# Nanobody design against DecR

The target is the DNA-binding transcriptional activator DecR.

Target sequence: MGKHELDKVDTTLLSLLQKDCTVSLQELADAVNLTTTPCWKRLKRLEEEGILEKKVALLNPEKLGLSFNAFVLIKTSNHSQEWYNRFVDTVSDFPEVMEFYRMAGEYDYMMKVLAEDMKAFDGFYKKLVNSIDGISNVTSTFAMEPLKYTTELPL

Starting nanobody, numbered sequentially along the chain: QWQLVESGGGLVQAGGSLRLSCTASGFTFSDYWMGWYRQTAGNEREWVAAIFSNGITSYADSVKGRFTISRDNAKNTVYLQMNSLKPEDTAVYYCAAWAQTWNVNQGEYTYWGQGTPVTVSS

Modelled complex:
């Protein structure tokens, strides 16, 4: 099973933290009608259970010149565990790869690639196709406009 | 058999303008990302501009506001209008086409023209 049981207090705390993790313990406690000690104990439990995984800053990629978004779909002729391990290790080391999935269906893998421009993407693409045997097809498509991006899970 | 043929290069004074053309054959032009690179002696090719199959354009910072890329899918042609030219723009300019889909039998995902030289004198 592995599912955690969250009550309404837990989900309210998590929802607030997903919007702004700099909210004070006092503000969180007030939002759920607790004093700070029981609120803190709930938050600590959520962390220890791994539900609240980590806190990170989100940066604006466009303001950093990282506005070239591509989705890269992969077919492989080699389906061995050994090939899989090498391919995953190789791709996971590319800093341009923001998301990387093993797929069901026509394609075997998908990547979201973020780069500065077409030149940077061209460089990444050459590194990819030269880094590992067994890639039979690479299909790239450009994401023209990011319409929605969120890290906020629906609770 | 695919082909990309550039034209329109030459000698021009600083502040002048040139219009490069690249005519494609042997592939379905409207399905390709098209663009321009340039190369000076002893350096790697530098990306200049791209125009995607849907007509969206992108430019290197060094040419923004001065260069305009466009395409005419009916004529299988991509253009680079280069205005306010500087001596730093002196290079061999290459037309490029990016295959959206690459497979192991193609060898390269990018098709290249032969290049057209552009010289901007001060």
């Amino acid at each position: 099973m592995g599912k955690h049981e969250l009550d309404k207090v837990d989900t309210t705390l998590l929802s607030l933290l997903q919007k702004d993790c700099t909210v004070s313990l006092q503000e969180l406690a007030d939002a759920v009608n607790l004093t700070t000690t029981p609120c803190w104990k709930r938050l600590k439990r959520l962390e220890e259970e791994g539900i609240l995984e980590k806190k990170v800053a989100l940066l604006n990629p466009e303001k950093l010149g990282l506005s070239f978004n591509a989705f890269v779909l992969i077919k492989t002729s080699n389906h061995s565990q050994e090939w899989y391990n090498r391919f995953v290790d190789t791709v996971s080391d590319f800093p341009e790869v923001m998301e990387f999935y093993r797929m069901a269906g026509e394609y075997d893998y998908m990547m979201k690639v973020l780069a500065e421009d077409m030149k940077a993407f061209d460089g990444f693409y050459k590194k990819l196709v030269n880094s590992i045997d067994g890639i039979s097809n690479v299909t790239s498509t450009f994401a023209m406009e990011p319409l929605k991006y969120t890290t906020e899970l629906p609770l | 058999q695919w082909q990309l043929v550039e034209s329109g290069g030459g000698l021009v004074q600083a502040g002048g303008s040139l219009r490069l053309s690249c005519t494609a054959s042997g592939f379905t032009f409207s399905d390709y990302w098209m663009g321009w690179y340039r190369q000076t002696a002893g350096n790697e090719r530098e990306w200049v501009a791209a125009i995607f199959s849907n007509g969206i354009t992108s430019y290197a910072d060094s040419v923004k506001g001065r260069f305009t890329i466009s395409r005419d899918n009916a004529k299988n042609t991509v253009y680079l209008q280069m205005n306010s030219l500087k001596p730093e723009d002196t290079a061999v300019y290459y037309c490029a086409a990016w295959a959206q889909t690459w497979n192991v039998n193609q060898g390269e995902y990018t098709y290249w023209g032969q290049g057209t030289p552009v010289t901007v004198s001060s």

All structures and outcomes here come from comparing computed predictions, not from measurements.

## 1. Positions 33 and 52

The nanobody receives tyrosine in place of Trp33, which lies against target Met118, Thr141 and Phe142, and valine in place of Phe52, which meets target Phe68 and Phe142. Predicted affinity falls. The variant cannot be placed reliably; smaller side chains may underfill this hydrophobic patch.

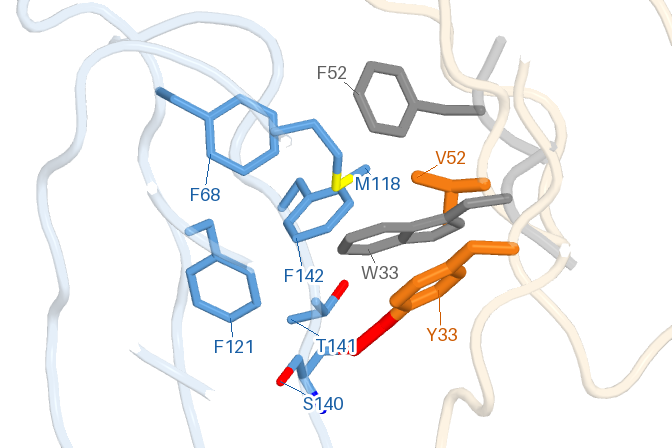
Tyr33 and Val52 (orange) and the old side chains (gray) are shown with target Phe68, Met118 and Phe142 (blue). Dashes in these pictures mark polar contacts in a single prediction; a bond that most other predictions lack is treated as absent in the text.

## 2. Positions 100 and 102

Serine goes in place of Gln100 and leucine in place of Trp102. The originals form backbone hydrogen bonds with target Ser140 and Val138, respectively, and the tryptophan covers target Tyr125, Val129 and Val138. The pair is predicted to impair binding severely. No dependable pose emerges, perhaps because the aromatic ring is missing.

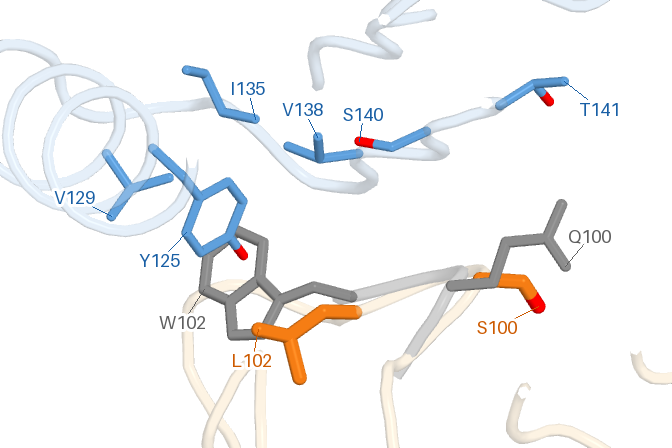
Ser100 and Leu102 appear with target Tyr125, Val138 and Ser140.

## 3. Positions 100, 102 and 109

This variant has methionine in place of Gln100, isoleucine in place of Trp102 and glycine in place of Tyr109. The first two originals pair with the target strand, and both rings touch target Tyr125. It underperforms in silico. Its placement is uncertain, and lost aromatic packing is a plausible cause.

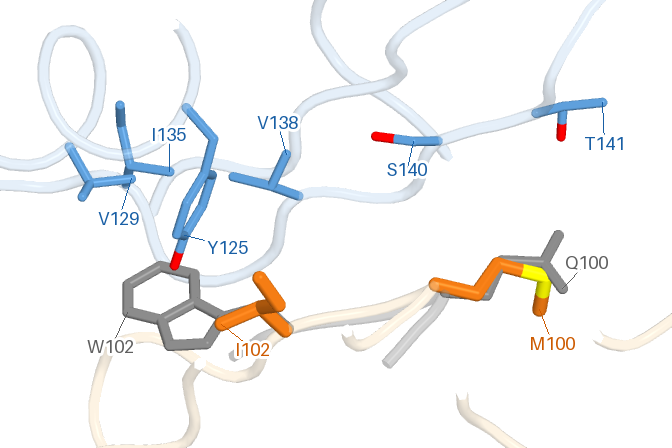
Met100 and Ile102 are drawn with target Tyr125, Val129 and Ser140.

## 4. Positions 33, 101 and 103

Tyrosine goes in place of both Trp33, which rests on target Met118, and Thr101, which hydrogen-bonds to target Thr139. Glutamine goes in place of Asn103, which grazes target Ser136 and Asn137. Predicted affinity falls sharply. With no reliable pose, the cause stays unclear, and the starting design remains the parent sequence.

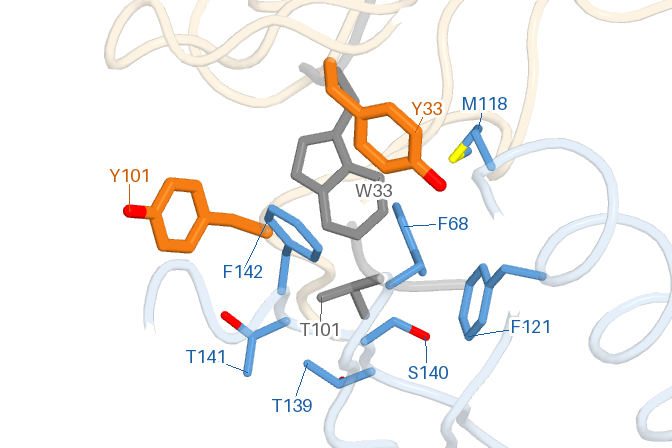
Tyr33 and Tyr101 are overlaid on the earlier pose with target Met118 and Thr139.

## 5. Positions 58 and 109

Asparagine goes in place of Ser58, which has no steady target contact, and tryptophan in place of Tyr109, which lies on target Tyr125. The pair is predicted to improve binding and enters the parent sequence. Trp109 spans target Tyr125 and Lys126, Asn58 brushes target Phe68, and Gln100 gains a hydrogen bond to the target's Ser140 backbone. The broader ring may help, though neither replacement is tested alone.

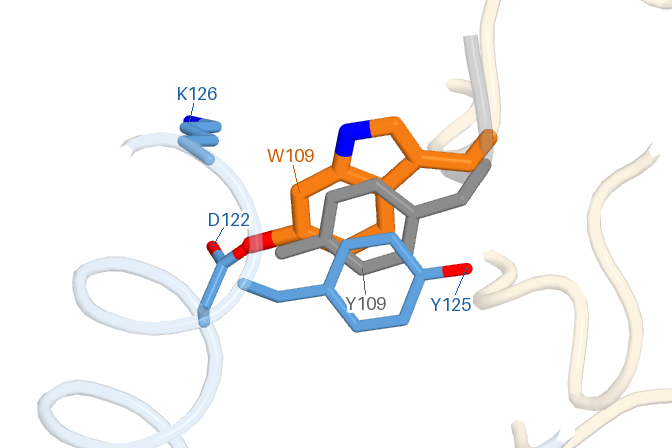
Tryptophan in place of Tyr109 appears with target Asp122, Tyr125 and Lys126.

## 6. Positions 98 and 100

The replacements are arginine in place of Trp98, which contacts target Met118, and asparagine in place of Gln100, which bonds to target Ser140. They are predicted to destabilize the complex greatly. No trustworthy pose results; a charged group may suit the methionine's surroundings poorly.

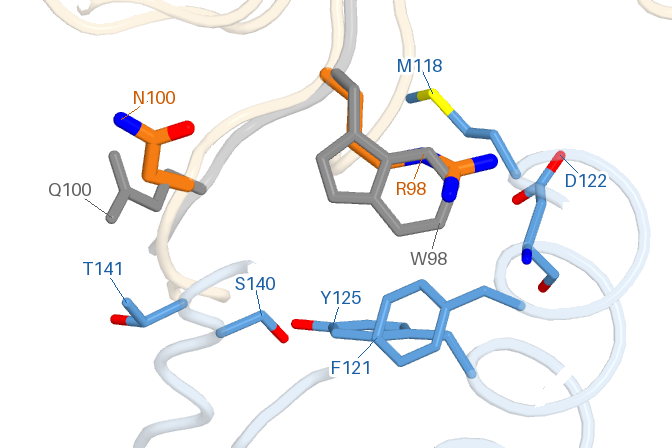
Arg98 and Asn100 are overlaid on the earlier pose with target Met118 and Ser140.

## 7. Positions 101 and 110

Asparagine goes in place of Thr101, now lightly touching target Asn137 through Thr139, and serine in place of Thr110, which grazes target Asp122. The variant underperforms in silico. Asn101 nevertheless hydrogen-bonds to target Asn137 and Thr139, and Ser110 to target Asp122, so the contacts do not explain the result.

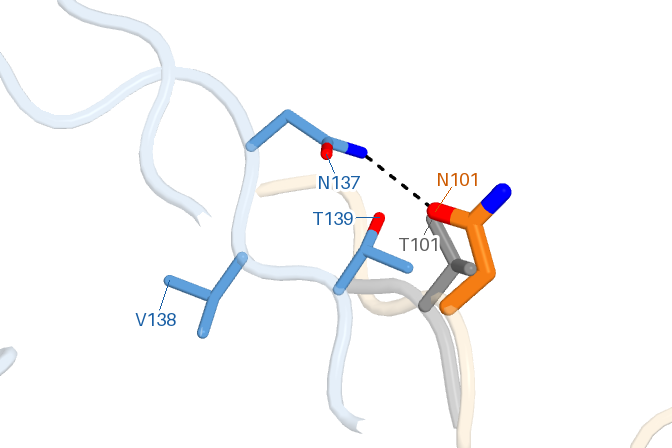
Asparagine in place of Thr101 appears with target Asn137, Val138 and Thr139.

## 8. Positions 101 and 110 again

Asparagine in place of Thr101 now accompanies histidine in place of Thr110, altering the same light contacts. This is predicted to be strongly deleterious, and the pose is uncertain. Only position 110 differs from variant 7, suggesting that histidine fits less well than serine beside target Asp122.

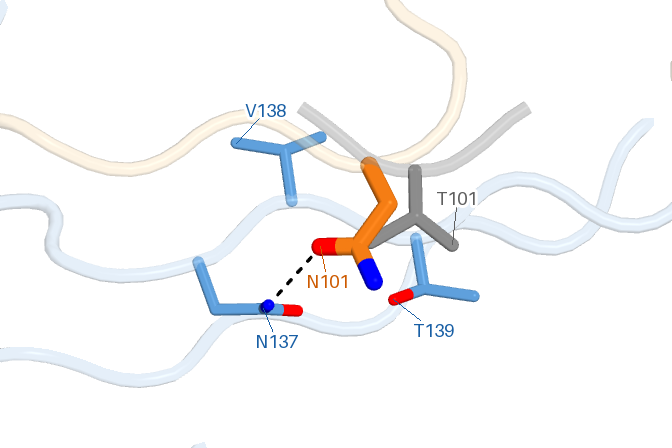
The Asn101 replacement is drawn with target Asn137 through Thr139.

## 9. Positions 100, 102 and 103

This variant has glutamate in place of Gln100, tyrosine in place of Trp102 and aspartate in place of Asn103. The originals run along target Ser136 through Ser140. Predicted affinity falls steeply. No reliable pose is available to show why, although two added negative charges might unsettle this loop.

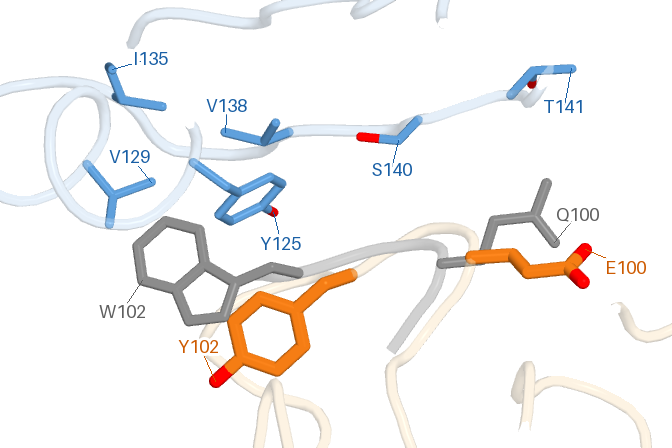
Glu100 and Tyr102 are overlaid on the earlier pose with target Tyr125, Val138 and Ser140.

## 10. Positions 56, 102 and 109

Arginine goes in place of Ile56, which touches target Met144. Leucine in place of Trp102 and phenylalanine in place of Trp109 alter both rings on target Tyr125. The set is predicted to impair binding greatly and is dropped. Placement is doubtful, possibly because less surface remains to cover the target helix.

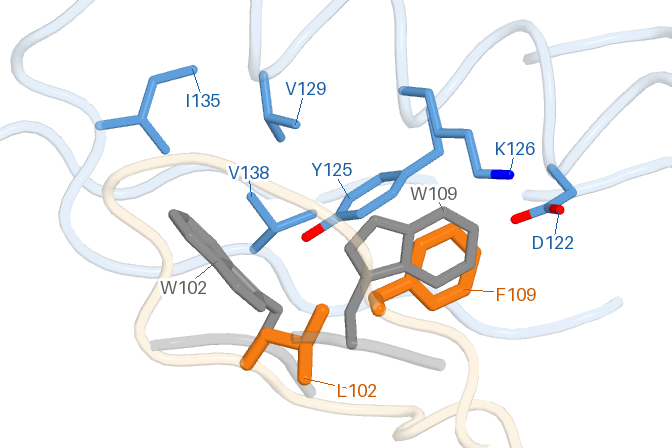
Leu102 and Phe109 appear with target Tyr125, Lys126 and Val129.

## 11. Positions 56, 102 and 103

Glycine goes in place of Ile56, tyrosine in place of Trp102 and aspartate in place of Asn103. On the target, the isoleucine meets Met144, the tryptophan covers Tyr125, Val129 and Val138, and the asparagine grazes Ser136 and Asn137. The variant outperforms in silico and becomes the parent sequence.

Tyr102 still contacts target Tyr125 and bonds to the Val138 backbone, while Asp103 stays peripheral. Gly56 only brushes the target, but binder Asn54 gains a hydrogen bond to the target's Phe142 backbone, and Asn58 settles against target Asp117. Gln100 loses its extra bond. Variant 9 shares Tyr102 and Asp103, so the difference lies in adding Gly56, keeping Gln100, or both. Glycine may let CDR2 sit closer.

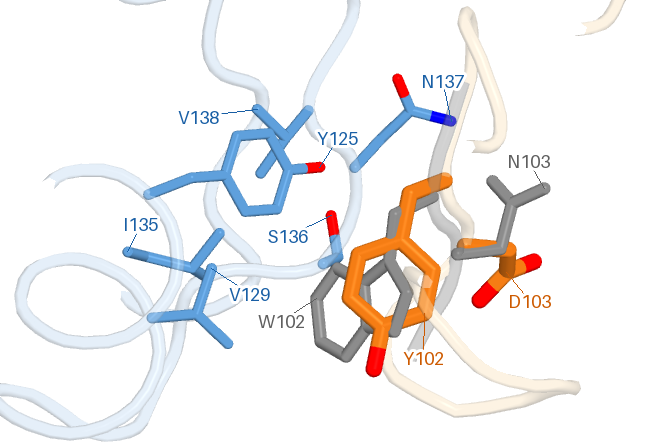
Tyr102 and Asp103 are shown with target Tyr125, Ser136 and Val138.

## 12. Positions 55 and 58

Arginine goes in place of Gly55, which skims target Met144, and glycine in place of Asn58, which contacts target Asp117 and bonds to the Met118 backbone. The pair is predicted to be highly deleterious. No convincing pose appears; crowding or the lost asparagine contacts could be responsible.

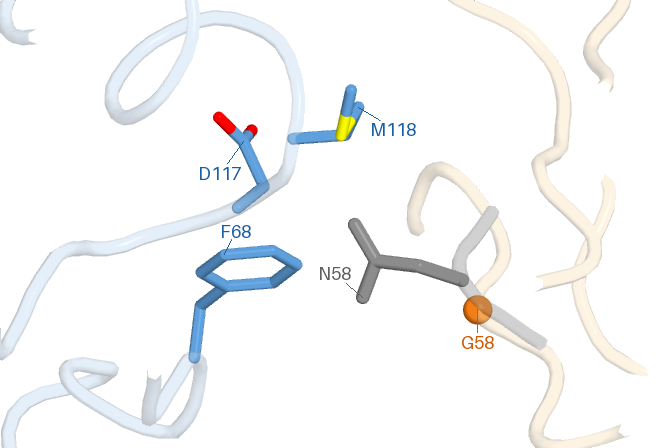
Glycine in place of Asn58 appears with target Phe68, Asp117 and Met118.

## 13. Positions 52 and 109

Leucine goes in place of Phe52, which meets target Phe68, Met118 and Phe142. Alanine goes in place of Trp109, which covers target Phe121, Tyr125 and Lys126 and hydrogen-bonds to Asp122. Predicted affinity falls a long way. The pose is unreliable, plausibly because two hydrophobic patches lose their aromatic partners.

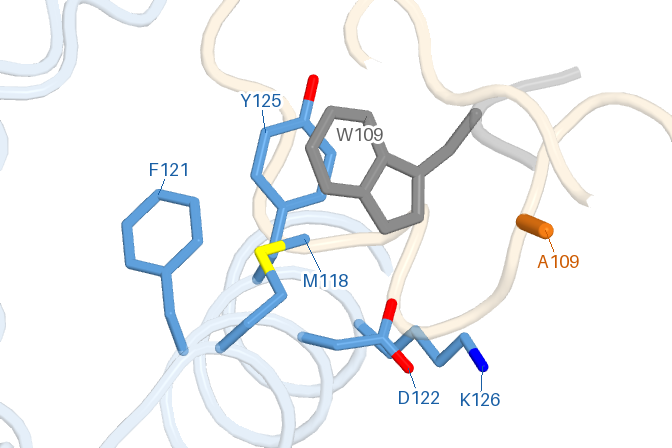
Ala109 is overlaid on the earlier pose with target Phe121, Asp122 and Tyr125.

## 14. Positions 53, 99 and 100

The replacements are threonine in place of Ser53, proline in place of Ala99 and glutamate in place of Gln100. Only the glutamine steadily contacts the target, pairing backbones with Ser140. They are predicted to stabilize the complex and join the parent sequence.

Glu100 keeps that pairing, while Thr53 and Pro99 make no lasting contact. Trp33 loses packing against target Phe142, as does Trp109 against target Phe121, so contacts do not explain the gain. Proline may stiffen CDR3 in a useful shape. Given variant 9, tolerance of Glu100 may depend on context.

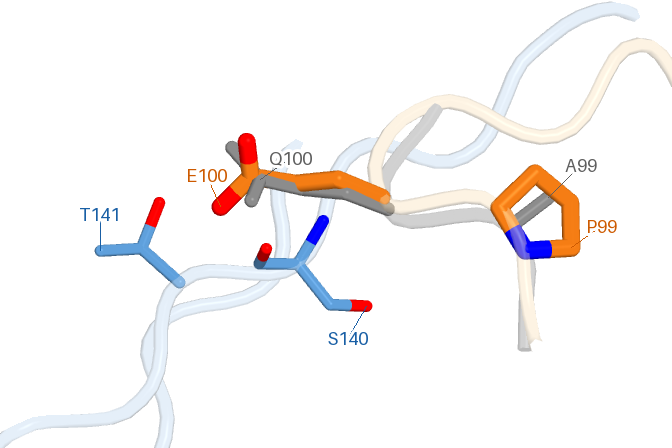
Pro99 and Glu100 are drawn with target Ser140 and Thr141.

## 15. Positions 33, 103 and 104

Threonine goes in place of Trp33, tryptophan in place of peripheral Asp103 and leucine in place of Val104. Trp33 covers target Met118, Phe121, Ser140 and Thr141, and Val104 nestles against target Val129, Ile135 and Ser136. The variant underperforms badly in silico. Without a dependable pose, lost packing and crowding are only possible explanations.

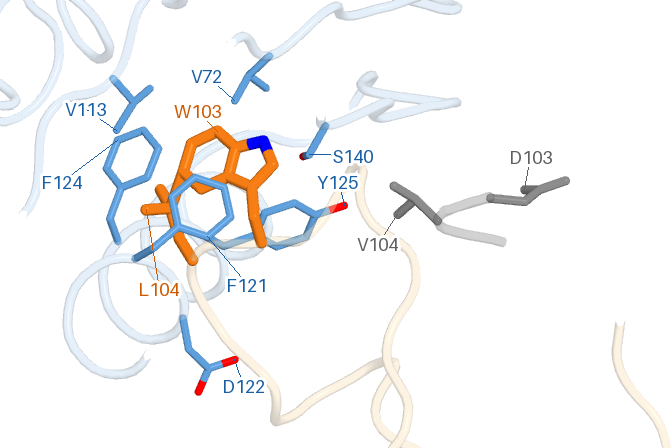
Trp103 and Leu104 are overlaid on the earlier pose with target Phe121, Phe124 and Tyr125.

## 16. Positions 33, 54 and 101

This variant has phenylalanine in place of Trp33, glutamine in place of Asn54 and valine in place of Thr101. The tryptophan covers the target's Met118 patch, the asparagine bonds to its Phe142 backbone, and the threonine bonds to its Thr139. The set is predicted to destabilize the complex severely and is dropped. Placement is uncertain; a smaller ring and disrupted hydrogen bonds may both contribute.

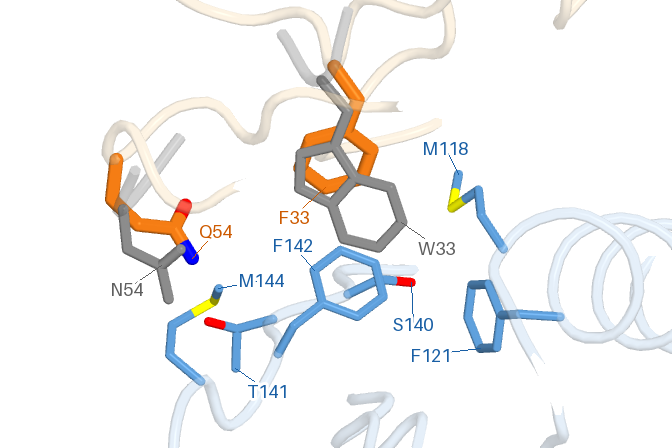
Phe33 and Gln54 appear with target Met118, Phe142 and Met144.

## What the predictions favor

Variant 14 is the best overall, with predicted binding far better than the start. It accumulates the replacements of variants 5, 11 and 14.

Final sequence: QWQLVESGGGLVQAGGSLRLSCTASGFTFSDYWMGWYRQTAGNEREWVAAIFTNGGTNYADSVKGRFTISRDNAKNTVYLQMNSLKPEDTAVYYCAAWPETYDVNQGEWTYWGQGTPVTVSS

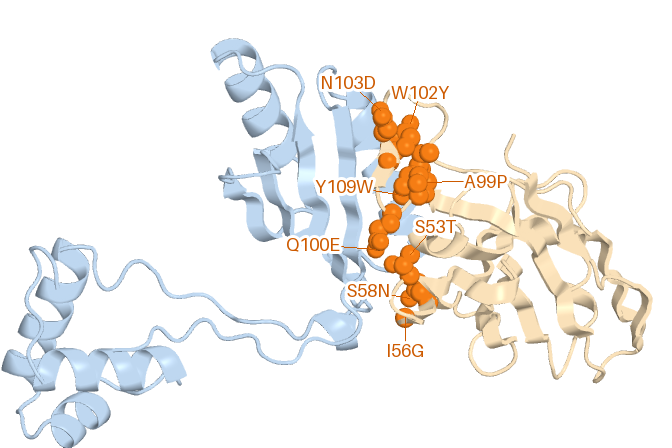
The final complex shows DecR in pale blue and the nanobody in pale orange, with changed side chains as orange spheres.

Replacements always come in groups, so individual preferences are inferences. The predictions favor large aromatics around target Met118: binder Trp33, Trp47, Phe52 and Trp98. Target Tyr125 likewise suits rings, with tyrosine or tryptophan at binder position 102 and tryptophan at 109. Trp98 and Trp109 also hydrogen-bond to target Asp122.

Binder positions 100, 102 and 104 pair backbones with target Ser140, Val138 and Ser136, supported by the Thr101 hydroxyl and compact, hydrophobic Val104. In CDR2, the favored combination is glycine at 56 with asparagines at 54 and 58 that reach the target backbone.

The predictions argue against shrinking Trp33, removing interface rings, adding bulk at binder positions 55 or 110, and assuming that extra hydrogen bonds alone make a better design.